Target, a bacterial DUF1330 domain-containing protein: MAAYVIADVEVTDEALFDEYRKLVPATVESFGGRYIVRGGASEVVEGNQTPHRTVIIEFPSFEQARAWHASDEYANPKQMRIDSTNSNVMIVDGV

Starting minibinder: SLAERIKARITRVAIAYHRARNRLSNRRNRIKRRLRREGKDEEDEKELARVERAIAILDKKTAIVLSPLKAAHEREVRKLERKLGINQ

Here is the predicted structure of the unmutated complex.
């Protein structure tokens, strides 16, 4: 079953984050993933959420999502994201 | 402001660091793939060690530059917050 990497991203350094964004798609593709949400407009319709930039990446499986996140290919881009954002990232199984 | 100037310097250092680290990391990954595919090779293992040492030096030197800049930036932001009555 597909799995989803879901990120809530508050950008703290726009220039560094822009550099990060250029590198990530190739790493995602290498692990069979595809972006289904990448910073699209959002609206809080219920609850107390403070929305930031939302990213959702679909992977073929939970194992592929986990492998991507832990990969050599993503490691340096991952540090760029950490350095340029306050973000929370989780992996969720789909149906 | 001084806070803005320090932040800009932090950003320039961070971008330069990550660009250099990307080049080294890509080289490391290519060597690792070759060793996996073609087996043990003395020249590849020596080059891998050199690249890993270069990454370690880059990481250490960059941390030495960034740590005081980040501390200075934090101090200047707090000064502005006190002056403007923010986060009291």
């Amino acid at each position: 079953m597909a799995a989803y990497v879901i990120a809530d991203v508050e950008v703290t350094d726009e220039a560094l984050f822009d550099e990060y964004r250029k590198l990530v798609p190739a790493t995602v593709e290498s692990f069979g993933g595809r972006y289904i949400v990448r910073g699209g407009a959002s609206e809080v319709v219920e609850g107390n959420q403070t929305p930031h930039r939302t990213v959702i990446i679909e992977f073929p499986s939970f194992e592929q999502a986990r492998a991507w996140h832990a990969s050599d290919e993503y490691a340096n881009p991952k540090q760029m994201r950490i350095d340029s954002t306050n973000s929370n990232v989780m992996i969720v199984d789909g149906v | 402001s001084l806070a803005e100037r320090i932040k800009a310097r932090i950003t320039r250092v961070a971008i330069a660091y990550h660009r250099a680290r990307n080049r080294l990391s890509n080289r490391r990954n290519r060597i690792k793939r070759r060793l996996r595919r073609e087996g043990k090779d003395e020249e590849d293992e020596k080059e891998l060690a050199r690249v890993e040492r270069a990454i370690a030096i880059l990481d250490k030197k960059t941390a030495i530059v960034l740590s005081p800049l980040k501390a200075a930036h934090e101090r200047e932001v707090r000064k502005l917050e006190r002056k403007l009555g923010i986060n009291q």

All structures and binding changes described here are computed by a model, and none is measured in the lab.

## Mutant 1

What does N29F do to the starting binder, our first reference?

Prediction: It is expected to hurt. Asn29, in the binder's first helix, only grazes the target's Asp72 and Glu73. With phenylalanine there, the model finds no reliable pose, so contacts cannot explain the loss.

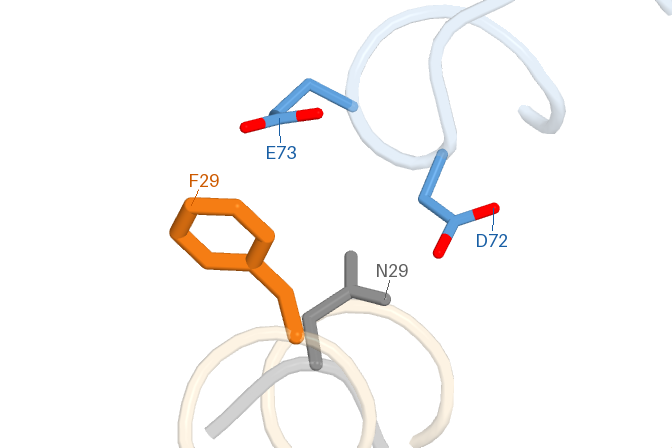
N29F beside the target's Asp72 and Glu73, with the old side chain gray, the new one orange and target residues blue. Each close-up shows one of several predicted models, with close polar atoms joined by dashes; the text goes by what most predictions agree on, which may be fewer bonds.

## Mutant 2

How does K7A fare?

Prediction: The mutant is far less likely to bind, by the model. The binder's Lys7 hydrogen-bonds to the backbone of Thr12, in a target loop. Alanine's side chain cannot do this, which may be why no dependable pose emerges.

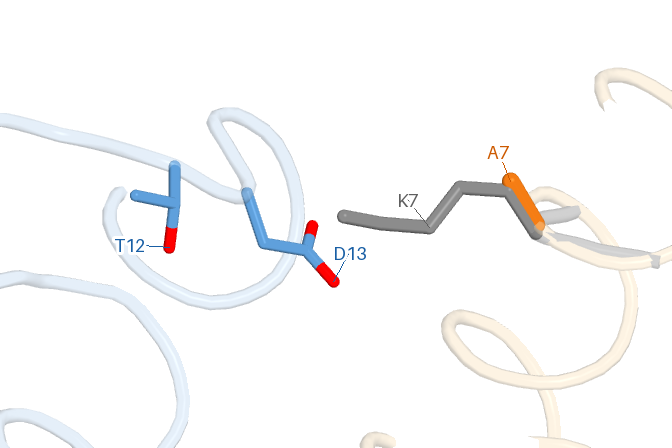
K7A laid onto the reference pose, near the target's Thr12 and Asp13.

## Mutant 3

What about R19I+R21S+K32R?

Prediction: It comes out behind, with its placement uncertain. In the reference, Arg19 forms a salt bridge with the target's Glu19, Arg21 rests against Asn76, and Lys32 skims Asp72. Losing the charge pair is a plausible cause, though not an isolated one.

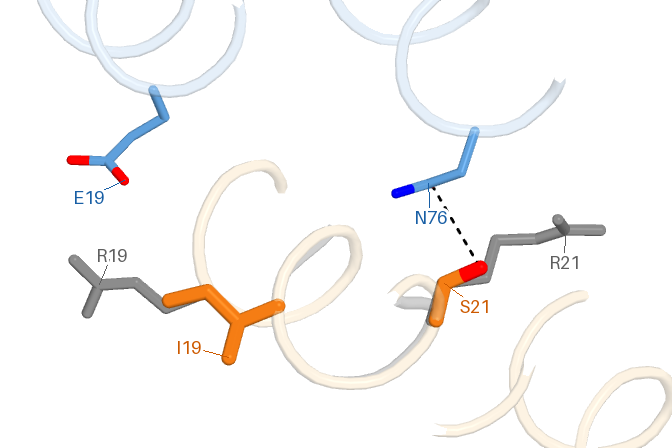
R19I and R21S with the target's Glu19 and Asn76.

## Mutant 4

What follows from H18N+R19K?

Prediction: The pair is predicted to be very harmful, leaving no trustworthy pose. The binder's His18 nestles against the target's Leu16, Gln79 and Met80 and hydrogen-bonds to Asp83. Asparagine may fill that space poorly, while lysine keeps Arg19's charge but has less reach toward the target's Glu19.

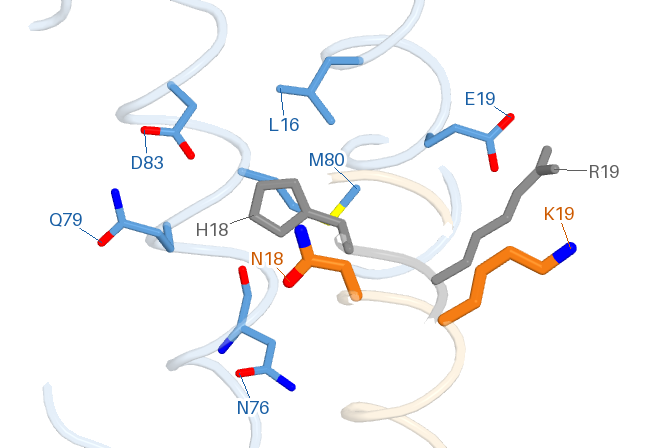
H18N and R19K with the target's Leu16, Glu19, Gln79, Met80 and Asp83.

## Mutant 5

How does K7L+I15M+R33W compare?

Prediction: It falls far behind, and the model cannot settle on a pose. Leucine cannot make Lys7's hydrogen bond, nor tryptophan Arg33's salt bridge to the target's Glu73. Methionine also reshapes the spot where Ile15 meets the target's Ala15, Leu16 and Glu19. Any of these could matter.

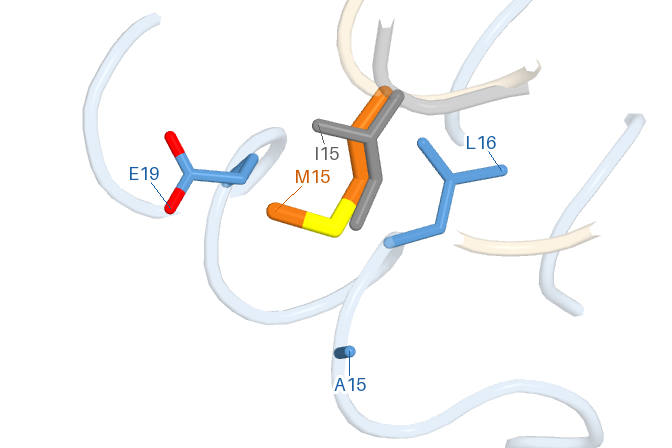
I15M with the target's Ala15, Leu16 and Glu19.

## Mutant 6

What happens with I15V+R21L?

Prediction: These substitutions are expected to hurt badly. Valine offers less surface than Ile15 to the target helix around Leu16, and leucine replaces the long, charged Arg21 beside the target's Asn76. Without a credible pose, both remain suspects.

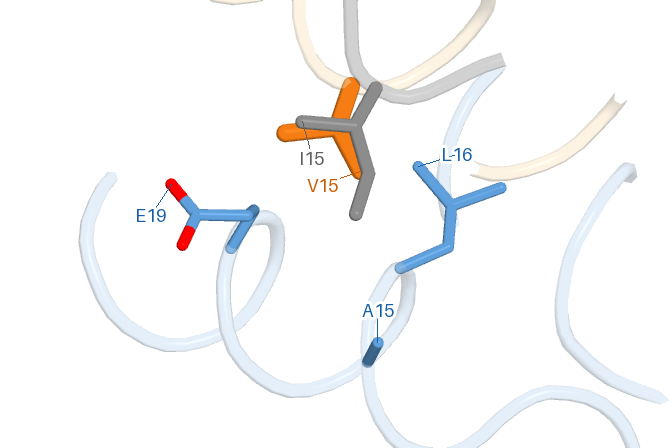
I15V with the target's Ala15, Leu16 and Glu19.

## Mutant 7

Where does A14I+R21H+N22E land?

Prediction: It lands far behind, with no secure placement. The binder's Ala14 brushes the target's Leu16, while Arg21 leans on Asn76 and Asn22 hydrogen-bonds to it. Trading a positive charge for a negative one in this stretch may suit the acidic target face poorly.

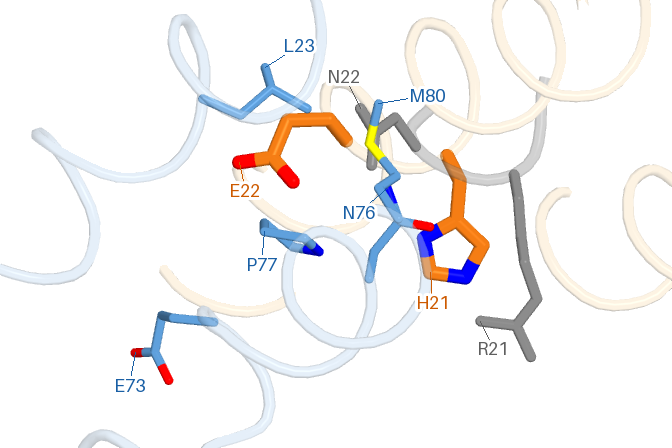
R21H and N22E near the target's Leu23, Glu73 and Asn76.

## Mutant 8

What is the effect of H18Y+R28K+N29F?

Prediction: The mutant is more likely to bind, by the model, and becomes the reference. Tyr18 keeps histidine's contacts with the target's Leu16, Gln79, Met80 and Asp83, offering a larger ring and a hydroxyl. Phe29 lies against Asp72, while neither residue at binder position 28 holds a steady contact. The gain comes despite Arg19 nearing the target's like-charged Lys22. Since N29F alone is expected to hurt, Tyr18 is a tempting explanation, but it is not tested alone.

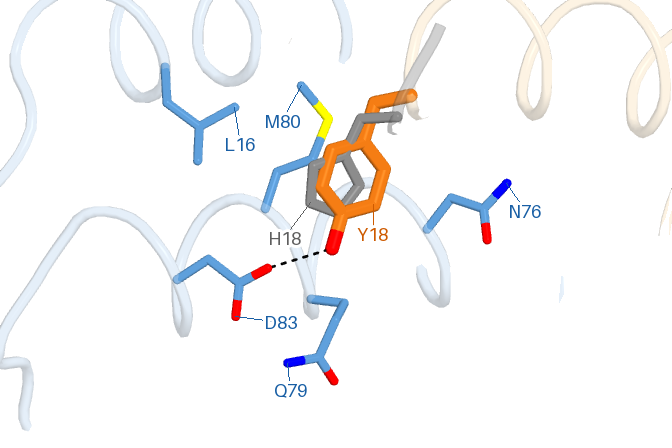
H18Y among the target's Leu16, Asn76, Gln79, Met80 and Asp83.

## Mutant 9

How does K7E+N22L+F29V perform?

Prediction: It is predicted to be very harmful, and its pose is unresolved. In this reference, Lys7 only grazes the target's Asp13, and Asn22 its Leu23 and Asn76. Glu7 might repel Asp13, Leu22 gives up a polar side chain, and Val29 has less surface to lay against Asp72.

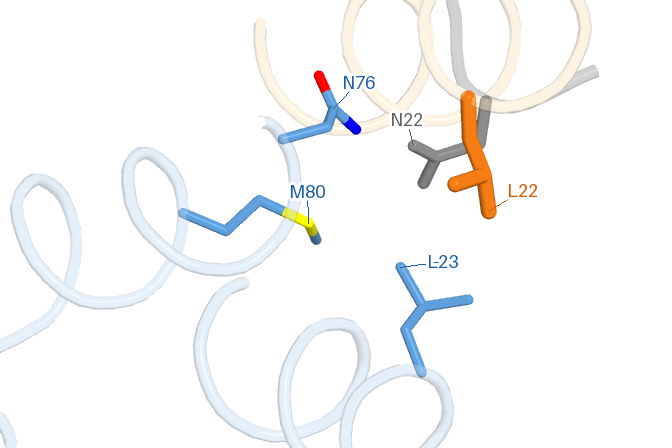
N22L with the target's Leu23, Asn76 and Met80.

## Mutant 10

What does Y18R do?

Prediction: It is expected to hurt greatly, and no convincing pose remains. Arginine could in principle pair with the target's Asp83, but it sacrifices the ring that fits against Leu16, Gln79 and Met80. Shape and nonpolar surface appear to matter more here than charge.

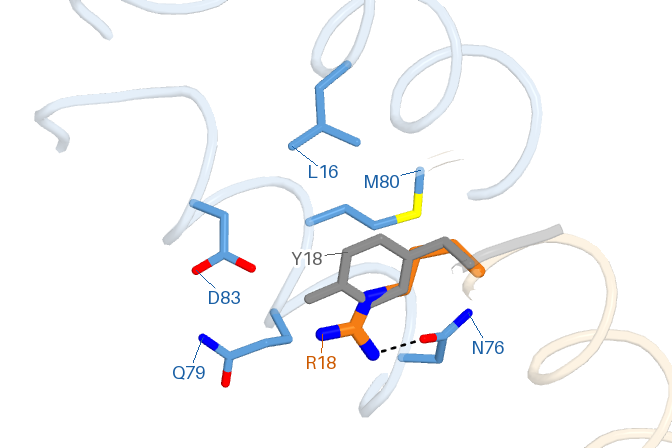
Y18R with the target's Leu16, Gln79, Met80 and Asp83.

## Mutant 11

What comes of A14R+S25Q?

Prediction: The pair is predicted to be helpful and is carried forward as the reference. Where Ala14 hardly reaches the target's Leu16, Arg14 lies along it and forms a salt bridge with Asp83. Binder position 25 merely shifts its light touch from Asn76 to Asp72, and Lys7 regains its bond to Thr12. The contacts suggest Arg14 contributes more, though the substitutions are not separated.

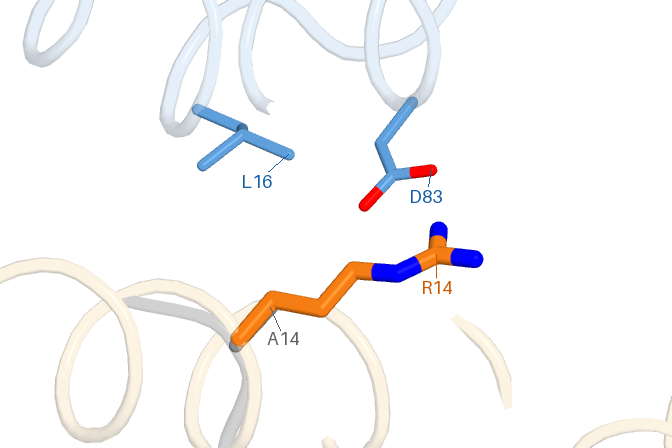
A14R with the target's Leu16 and Asp83.

## Mutant 12

How about R14I+Q25Y+F29Q?

Prediction: It comes out far behind. Ile14 still meets the target's Leu16 but loses Asp83, and the Lys7 bond to Thr12 and Tyr18's contact with Leu16 disappear. Elsewhere, Tyr25 rests on the target's Asp72, Lys32 forms a salt bridge with it, and Gln29 hydrogen-bonds to Glu73. Those gains apparently cannot repay the losses.

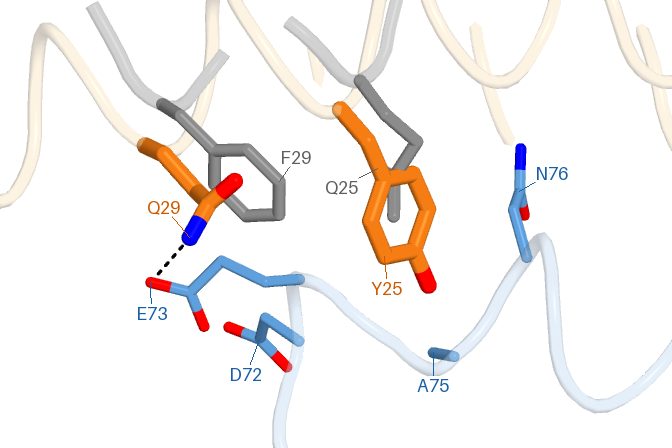
Q25Y and F29Q with the target's Asp72, Glu73, Ala75 and Asn76.

## Mutant 13

What does T11S change?

Prediction: It is predicted to be harmless, scoring about level with the reference, which stays. Ser11 keeps threonine's hydrogen bond to the target's loop residue Asp13 but loses the snug contact, while the binder's Asn22 gains a bond to Asn76. The methyl group seems dispensable.

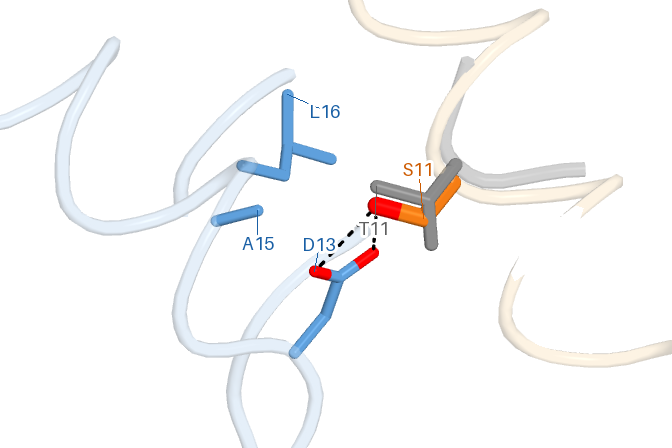
T11S with the target's Asp13, Ala15 and Leu16.

## Mutant 14

And what about T11N?

Prediction: This mutant is much less likely to bind, by the model, which cannot place it reliably. Asparagine can also hydrogen-bond, but its larger amide probably fits the target's Asp13 less well than the short hydroxyl of threonine or serine.

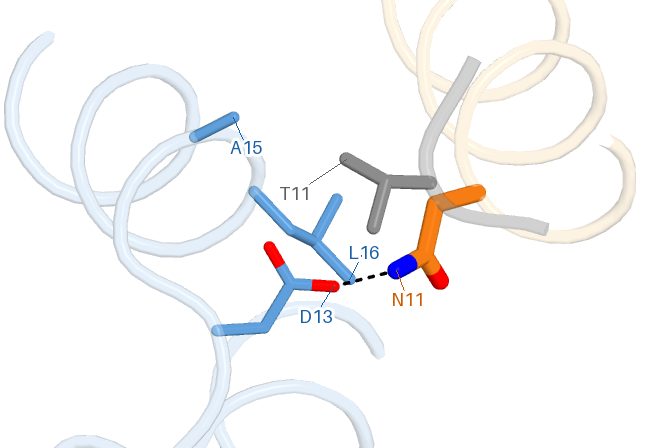
T11N with the target's Asp13, Ala15 and Leu16.

## Mutant 15

How does N22Q turn out?

Prediction: It comes out ahead and becomes the reference. Gln22 keeps asparagine's contact with the target's Leu23 and adds a hydrogen bond to Asn76. Asn22 makes that bond only in some designs, so the extra methylene probably brings it within easier reach.

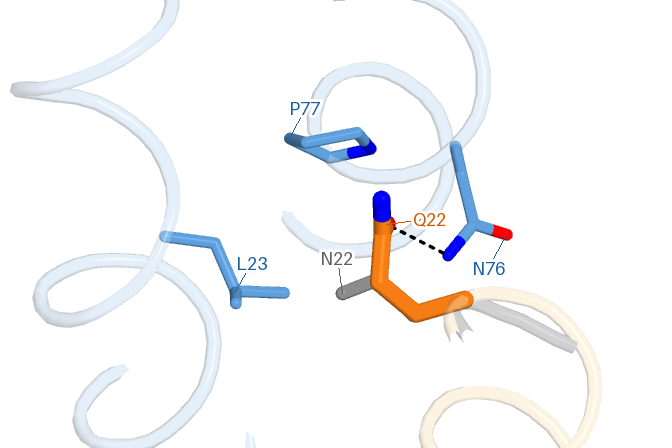
N22Q with the target's Leu23, Asn76 and Pro77.

## Mutant 16

What results from Y18K+Q22N?

Prediction: The pair is expected to hurt severely, leaving the pose in doubt. Besides its ring contacts, the binder's Tyr18 now hydrogen-bonds to the target's Asp83 and Gln79 backbone, and through its own backbone to Asn76. Earlier references tolerate Asn22, so losing the ring is the likelier cause, echoing Y18R.

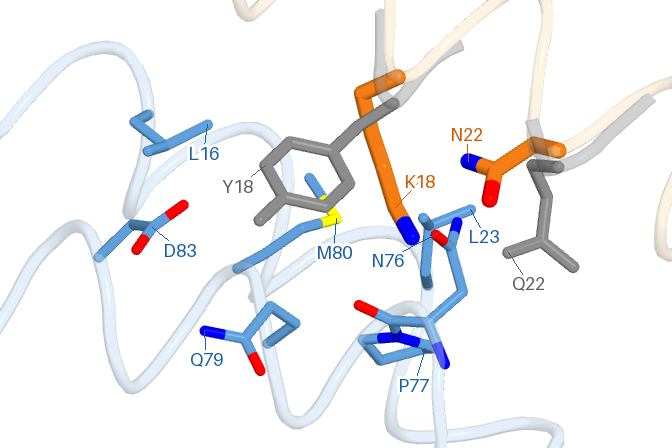
Y18K and Q22N laid onto the reference pose, near the target's Leu16, Leu23, Asn76, Met80 and Asp83.

## Mutant 17

How does K7L+R14F+K28M fare?

Prediction: It falls far behind. Phe14 still touches the target's Leu16 and Asp83 but cannot form a salt bridge. Leu7 loses the bond to Thr12, and Met28 a faint contact with Asp72. The binder's Ile15, Gln22 and Phe29 also slip from Leu16, Leu23 and Glu73, respectively. Nonpolar bulk seems a poor replacement for these positive side chains.

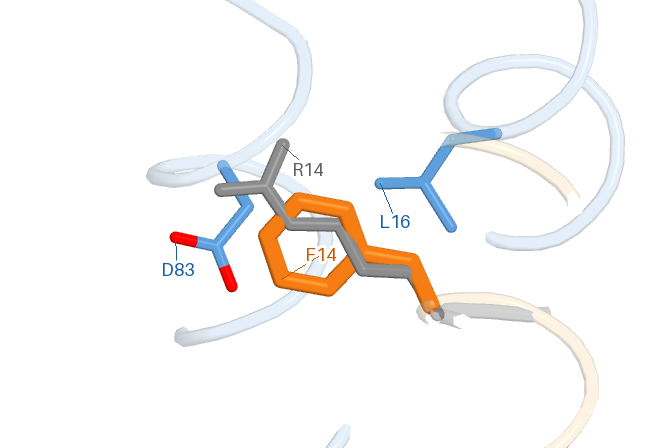
R14F with the target's Leu16 and Asp83.

## What the target wants

The best design is mutant 15, which carries A14R+H18Y+N22Q+S25Q+R28K+N29F and comes out far ahead of the start, with a confidently predicted interface.

Final sequence: SLAERIKARITRVRIAYYRARQRLQNRKFRIKRRLRREGKDEEDEKELARVERAIAILDKKTAIVLSPLKAAHEREVRKLERKLGINQ

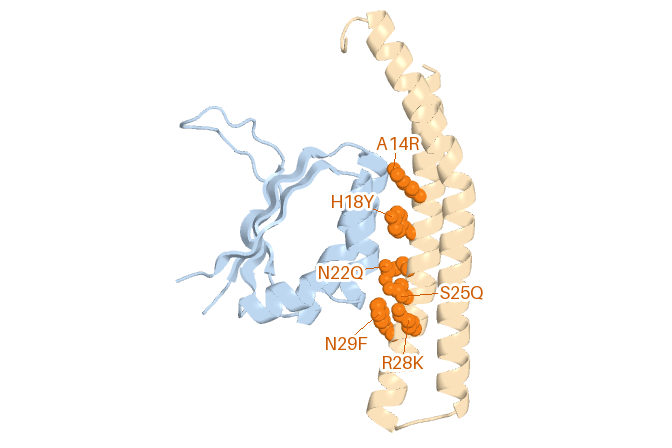
The final complex, with the target pale blue, the binder pale orange and side chains that differ from the start as orange spheres.

The predictions favor a single binder helix that combines close packing with polar bonds to an acidic face. At its center, position 18 suits a hydrogen-bonding ring, with tyrosine reaching the target's Leu16, Gln79, Met80 and Asp83. Beside it, Arg14 pairs with Asp83, Ile15 covers Ala15 and Leu16, and Gln22 spans Leu23 and Asn76.

At the target's loop, the model favors Lys7 for the Thr12 backbone and a small hydroxyl at binder position 11 for Asp13. Support is less direct for Arg19 at the target's Glu19, Arg21 at Asn76, and Phe29 and Lys32 near Asp72, since none shows a benefit in isolation.

The predictions argue against removing Lys7, putting asparagine at position 11, replacing the ring at 18 with a flexible positive side chain and, less certainly, making position 14 nonpolar.